# Mutating a helical minibinder against bacterial phosphoglycolate phosphatase

The binder covered a patch of bacterial phosphoglycolate phosphatase where a strand, a loop and a helix lie side by side. This surface offered methionine and leucine side chains, mixed with polar groups and exposed backbone.

Target sequence: MRFEGVIFDLDGTLADTLEDLADSMNRVLALQGFPVHSYDAYRYFIGKGIKNLVAETLPPDKRSKEYVARSYELIIADYCKNYLVKTRLYDGIADLVNRLRGHGVKLAVFSNKPDDLTKRIVEALMGTESFEMVLGAQAGMPVKPDPVGALLISTHLGIAPGNILYLGDTDIDMMTANNAGMFAVGALWGFRTKDELLANGARAVIGHPLEMLQIMGI

Starting binder, 63 residues with two helices: NEEIEELREELFEKYKFYKKAVKEAKEYAKNHGTDTPDYKELDEDVDEKAEEVIEALKELQEQ

Backbone model:
Amino acid sequence: MRFEGVIFDLDGTLADTLEDLADSMNRVLALQGFPVHSYDAYRYFIGKGIKNLVAETLPPDKRSKEYVARSYELIIADYCKNYLVKTRLYDGIADLVNRLRGHGVKLAVFSNKPDDLTKRIVEALMGTESFEMVLGAQAGMPVKPDPVGALLISTHLGIAPGNILYLGDTDIDMMTANNAGMFAVGALWGFRTKDELLANGARAVIGHPLEMLQIMGI
Amino acid sequence: NEEIEELREELFEKYKFYKKAVKEAKEYAKNHGTDTPDYKELDEDVDEKAEEVIEALKELQEQ
């Protein structure tokens, strides 16, 4: 078996988090008297971390450091209470994780979401014992598409990057995988289009989680 | 090989200290906020420990 490890993104890959994030951000925007956005717009706001989500959703003339910091505090407070209202695993993810573990494949999660929230969501939906490592955004370290987090996971798993499959649903994930020297797989059930994933270096794209087994030859 | 295992162990030790620094800064912020000289020192320590982890990782990758 060529692939000994799999790294999963969280948002748009393992779990459909779009509506809960959007609902929290839209409440924060409405509280401040600012325009809200459609769920479709949030497909492009999510993936670069919550601070970036705040900066991109605020009105252009309300993006001072003070507005961003205030709005960040507000969304963190809201989302910490509301991250499991609509959030669910995507169909087939639990089955895929169980099958990969049954084949002795080492698994990890890597997200630009804050580390505490990443761990909470994974624990609530699957239990963190399903994964060798669950890694969100690390204070003082660069976020995706910088490969540092993915390379920390590679080292923790004891698996060379070339033997790791990286499954994600955005351009940032494809770039992260390629920057880390990993095999980039695009999840078509998530937030971005097939064309965006291929244009950003996806080596394969799959329409359902169980299709990954065919790529891995198991 | 023994050299790679030593570098992996050094990386893991650096990461352990980094996590401790992050925990300390977070606990301080929860109790006192982030707009103090004391928090700024803890935050700088986090950045320094993060850089040590990145440098240890870079050295391991050069093998």

Every structure and outcome here was computed by structure prediction, and no binding was measured. Each variant was made from the working design, the best one up to that point, and compared with it. All mutations were in the binder; residues numbered above 100 belong to the target.

## 1. Y18→Q/K26→R/A50→M

On the binder's first helix, Y18 hydrogen-bonded to the backbone of target A139 and lay against M141, while K26 formed a salt bridge with D116. A50, on the second helix, rested on G140 and M141. Predicted affinity was far lower, and the binder could not be placed reliably. Losing the aromatic ring or crowding the target loop with methionine may have been responsible.

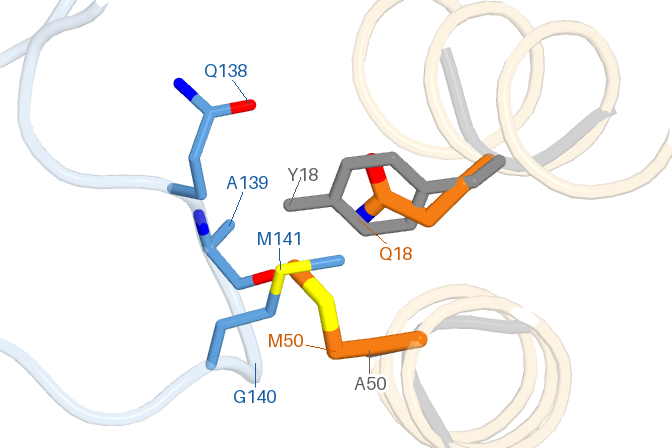
A50→M and Y18→Q laid onto the earlier design's pose near Q138, A139, G140 and M141, with old side chains gray, new ones orange and target residues blue. Throughout, dashed lines are the polar contacts of just the one model drawn; the text counts only contacts that most of the models share.

## 2. L11→V/Y18→E

Binder L11 leaned on T155 in the target helix, and Y18 held the loop at A139 and M141. The pair gave much lower predicted affinity, with no dependable binding mode. Glutamate probably made a poor neighbour for the nonpolar M141, although the shorter valine could also have contributed.

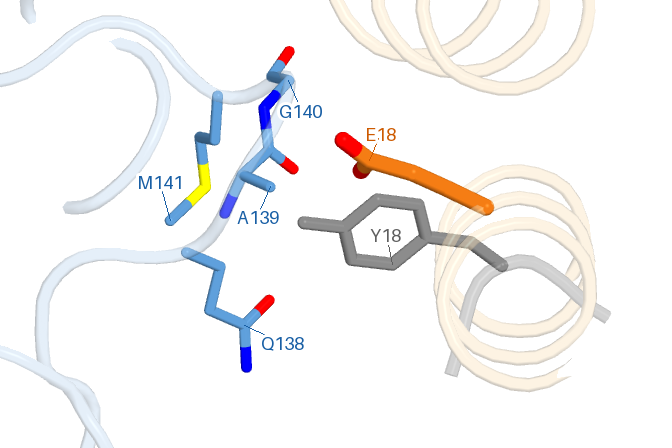
Y18→E beside target Q138, A139, G140 and M141.

## 3. V22→L

V22, in the first helix, had no lasting contact with the target. With leucine there, predicted affinity fell sharply and the binder's placement became uncertain. The contacts did not explain this; the longer side chain may have fitted badly among the neighbours it had in this design.

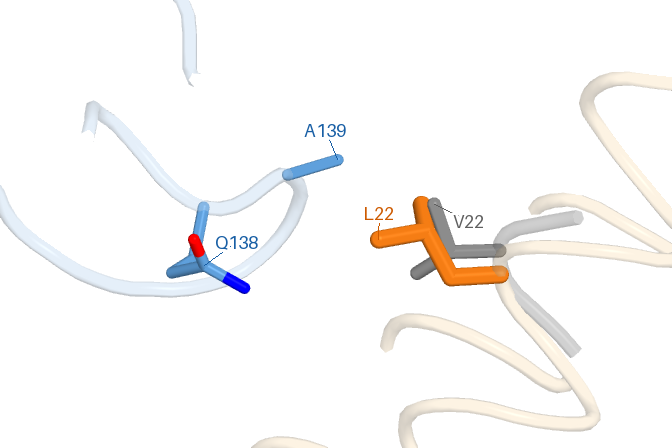
V22→L near target Q138 and A139.

## 4. Y15→F/Y18→F/A50→G

Binder Y15 touched M133 on the target strand and hydrogen-bonded to Q138. Y18 engaged A139 and M141, and A50 sat against G140 and M141. This variant had lower predicted affinity.

F15 contacted M133 and L152, F18 contacted Q138 and M141, and L11 reached L152, but both tyrosine hydrogen bonds were gone. G50 only grazed the loop, while V53 lost M141 and L57 lost L152. Removing alanine's methyl group may have loosened the second helix, though no mutation was isolated.

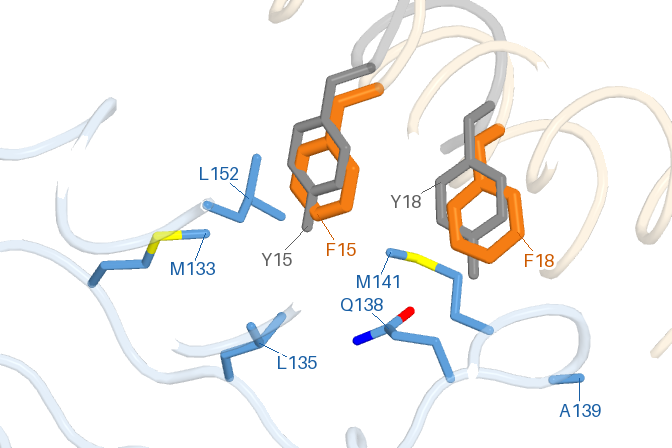
Y18→F and Y15→F among target M133, L135, Q138, A139, M141 and L152.

## 5. Q61→N

Q61, near the binder's C-terminus, lay against target L151. Shortening it to asparagine left predicted affinity far lower, without a trustworthy model of the complex. Asparagine keeps the amide but has one less methylene, so reach seemed to matter here.

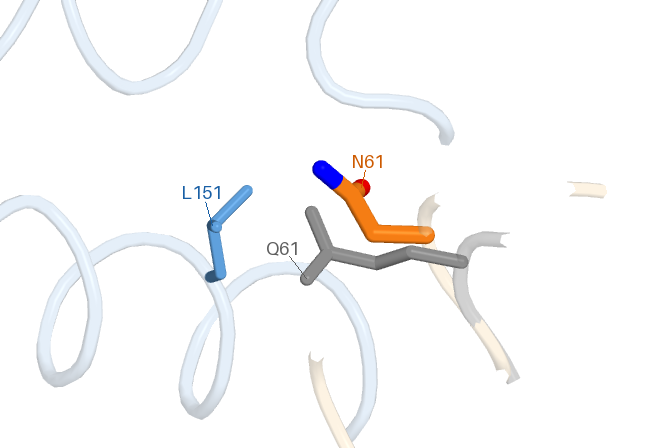
Q61→N next to target L151.

## 6. Y18→R/A50→E/I54→V

Y18 and A50 together covered the target loop from A139 to M141, and I54 lightly brushed M141, P142 and V148. Predicted affinity dropped a long way, and no clear docking emerged. Two charged side chains around M141 were plausibly costly to bury, and the effect of trimming I54 could not be separated from theirs.

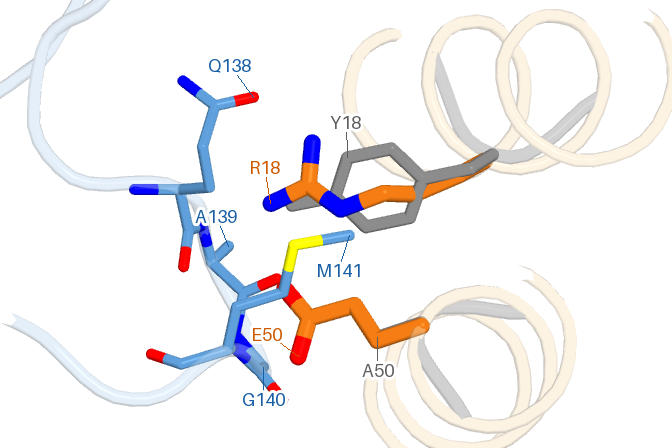
Y18→R and A50→E laid onto the earlier design's pose, with target Q138, A139, G140 and M141.

## 7. K26→Y/A50→V/I54→L

Binder K26 paired with target D116, A50 met G140 and M141, and I54 skimmed M141, P142 and V148. The result was much lower predicted affinity and an unsettled binding position. Branched valine may have been too wide to sit against the loop backbone, but tyrosine also removed the charge needed for the salt bridge.

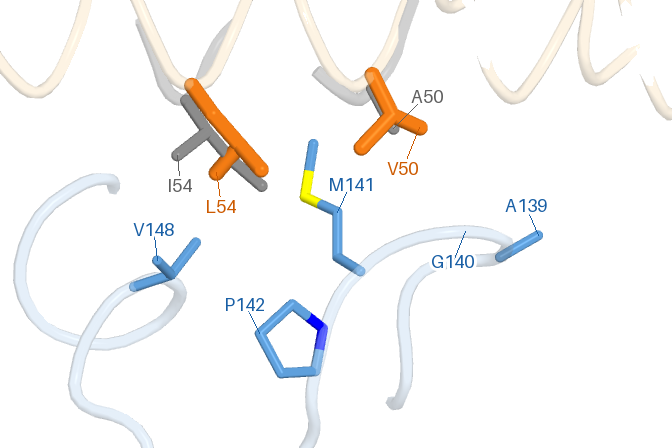
A50→V and I54→L laid onto the earlier design's pose, with target A139, G140, M141, P142 and V148.

## 8. E6→R/Y18→F/A50→G

E6 made no consistent target contact, whereas Y18 and A50 both bore on the loop around M141. Predicted affinity came out far lower, and the complex was too uncertain to read. Variant 4 shared two of these mutations and lost less, so the choices at positions 6 and 15 apparently mattered too. Glycine, which tends to destabilize helices, was a suspect in both.

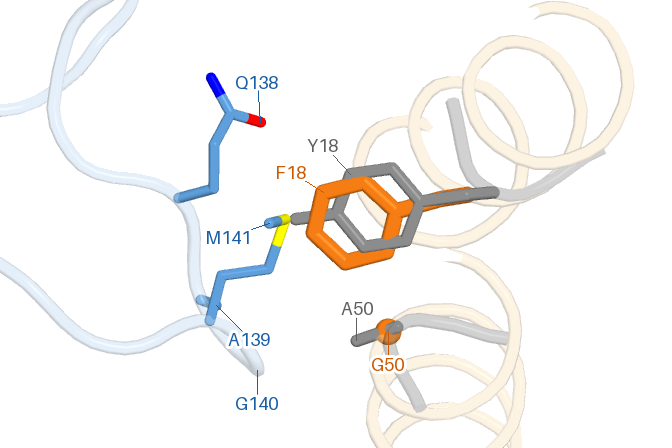
Y18→F and A50→G at target Q138, A139, G140 and M141.

## 9. Y18→F

Y18 hydrogen-bonded to the target's A139 backbone and touched M141; this mutation removed only its hydroxyl. Predicted affinity was higher, and the variant became the working design.

F18 lay against Q138 and M141, and binder L11 gained contact with L152. The ring thus appeared more valuable than the hydrogen bond, perhaps seating better without the hydroxyl. The result also pointed to the accompanying mutations as the source of the losses in variants 4 and 8.

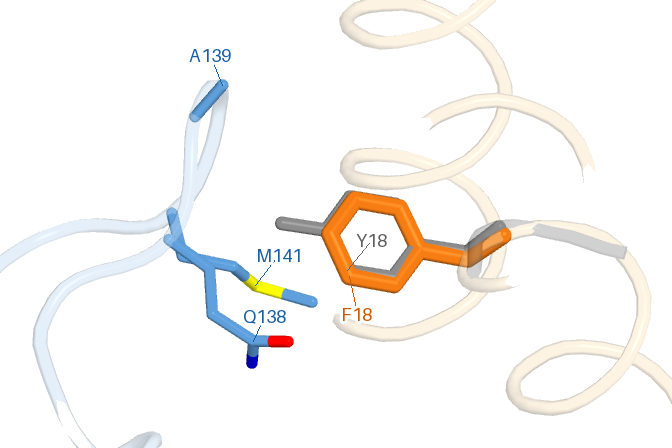
Y18→F with target Q138, A139 and M141.

## 10. F12→M/V22→L

Binder F12 rested on T155 and H156 of the target helix, and V22 had no regular partner on the target. Predicted affinity was essentially unchanged, so neither mutation was kept.

M12 held both contacts and added L152, L22 reached Q138, and R8 settled against T155. Meanwhile V46 lost A139 and I54 lost M141, so gains on the first helix may have been offset on the second. Leucine at 22 was tolerated here, unlike in variant 3, possibly because the smaller F18 left it room.

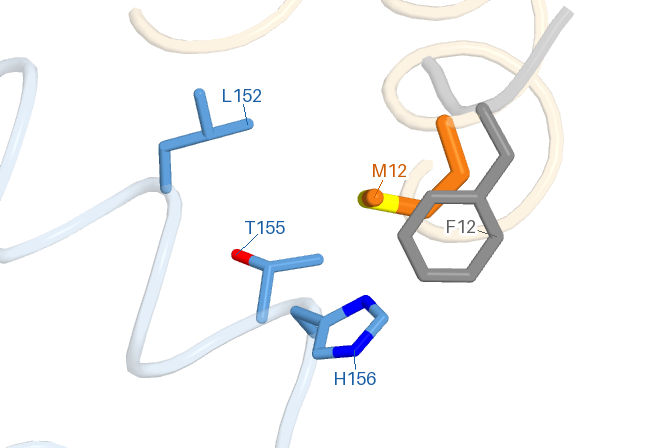
F12→M facing target L152, T155 and H156.

## 11. R8→L/F18→P/D47→E

R8 hydrogen-bonded to the backbone of target T155, F18 covered Q138 and M141, and D47 just reached G140. These changes lowered predicted affinity greatly and left no credible bound arrangement. Proline was the likeliest cause, since it removes the aromatic ring and disrupts helical hydrogen bonding. Leucine also could not replace arginine's hydrogen bond.

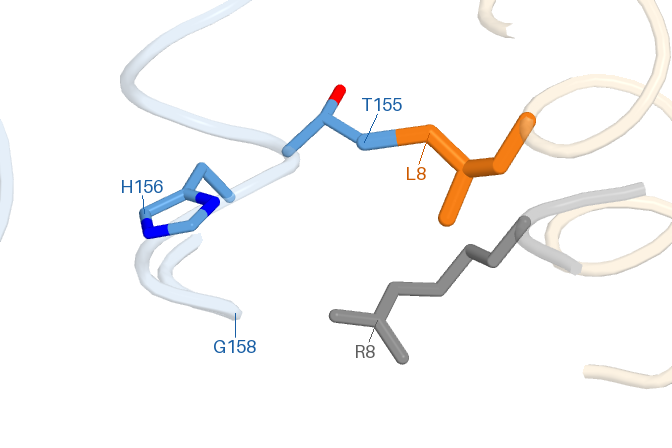
R8→L near target T155, H156 and G158.

## 12. K14→R/K19→E

Neither of these first-helix lysines was in steady contact with the target. The variant showed higher predicted affinity, and both mutations joined F18 in the working design. R14 and E19 also stayed clear of the target, so contacts did not account for the gain. Helix stability or overall charge may have played a part.

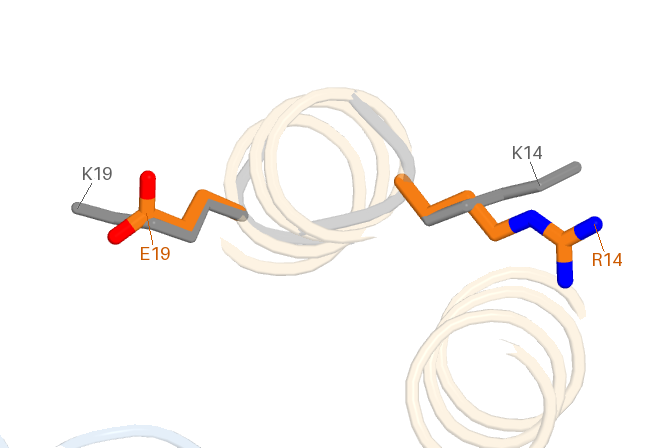
K19→E and K14→R, with no target residue close enough to draw.

## 13. L11→A/F12→M/F17→L

Binder L11 touched target L152 and T155, F12 touched T155 and H156, and F17 had no persistent contact. Predicted affinity rose, and all three mutations were carried forward.

M12 spanned L152, T155 and H156, while A11 scarcely met T155. R8 gave up its backbone hydrogen bond and gained contact with G158, Y15 added packing against Q138, and L57 lost V148 and L151. Flexible methionine may have fitted the target helix better beside a small alanine. It had brought no net gain in variant 10, however, so the credit belonged to the combination.

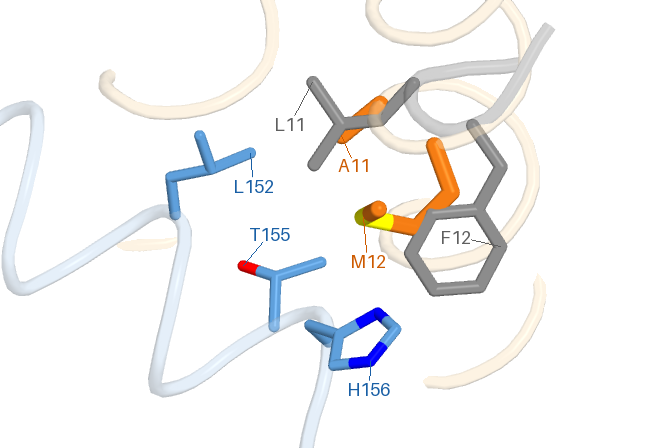
F12→M and L11→A against target L152, T155 and H156.

## 14. A11→L/L17→I/A50→G

A11 made only glancing contact with target T155, L17 lay outside the interface, and A50 sat on G140 and M141. Predicted affinity was much lower than for the working design.

L11 regained T155, L57 regained V148 and L151, and F18 reached G140. However, G50 hardly touched the loop, I54 lost M141, R8 lost G158, and Y15 no longer packed against Q138. As in variant 4, glycine came with less second-helix contact at M141, suggesting that alanine's methyl group helped seat the binder.

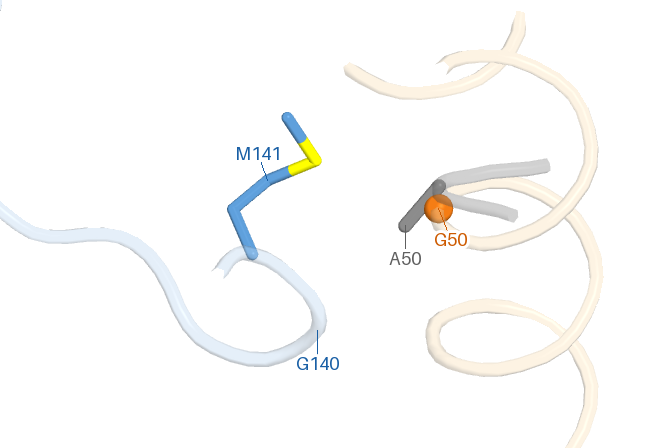
A50→G opposite target G140 and M141.

## 15. R8→S/V46→A/I54→W

In the working design, R8 lay along target T155 and G158, V46 touched A139, and I54 nestled against M141, P142 and V148. A large fall in predicted affinity followed.

S8 kept only a faint contact with T155, A46 lost the target, and W54 retained V148 alone. Y15 also lost its packing against Q138. The two shorter side chains probably could not span the gap, while tryptophan seemed too bulky for isoleucine's place beside the loop.

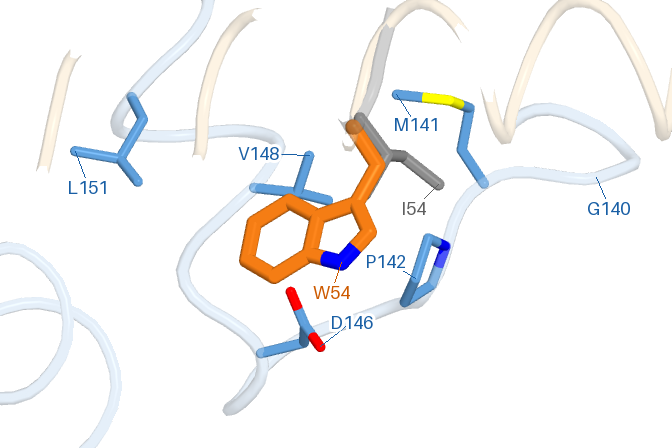
I54→W among target G140, M141, P142, D146, V148 and L151.

## 16. N31→A

N31, late in the first helix, had no stable target contact. Predicted affinity stayed about level, and the mutation was not adopted. Alanine made no steady contact either, consistent with a position away from the interface.

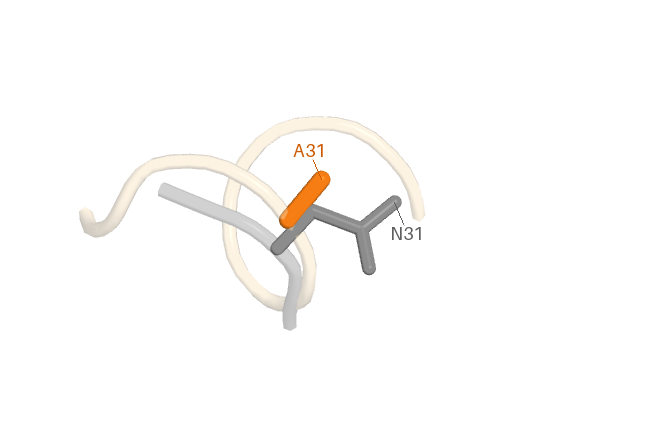
N31→A, with no target residue near enough to show.

## The final design and what the target favors

Variant 13 was the best overall, with far higher predicted affinity than the start and a confidently modelled interface. It carried L11→A/F12→M/K14→R/F17→L/Y18→F/K19→E.

Final sequence: NEEIEELREEAMERYKLFEKAVKEAKEYAKNHGTDTPDYKELDEDVDEKAEEVIEALKELQEQ

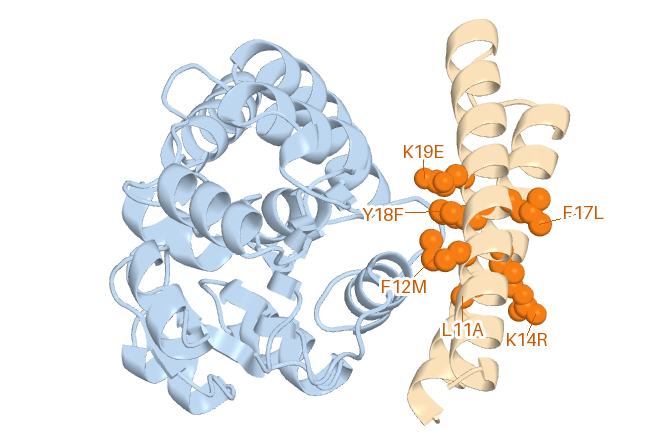
The whole final complex, with the target pale blue, the binder pale orange and side chains that differ from the start as orange spheres.

The predictions favored a snug, nonpolar surround for target M141, built from binder F18, A50, V53 and I54, with V46 beside A139. Phenylalanine at 18 was the only gain traced to a single mutation. Every variant that replaced A50 or I54 had lower predicted affinity, although each carried other changes too. Y15 linked the target's strand, loop and helix through M133, Q138 and L152, and hydrogen-bonded to Q138.

Along the target helix, the favored design placed flexible M12, beside a small A11, across L152, T155 and H156. Binder L57 and L60 added nonpolar contact with L152 and T155. Long polar side chains held the edges: R8 at T155 and G158, and Q61 against L151 with a hydrogen bond to the N179 backbone. R14 and E19 helped as a pair without steady target contact.

The predictions argued against shortening Q61 and against leucine at 22 in the starting background. From combined mutations only, they also disfavored glutamine, charged residues or proline at 18, glycine or larger side chains at 50, and tryptophan at 54 alongside shorter residues at 8 and 46.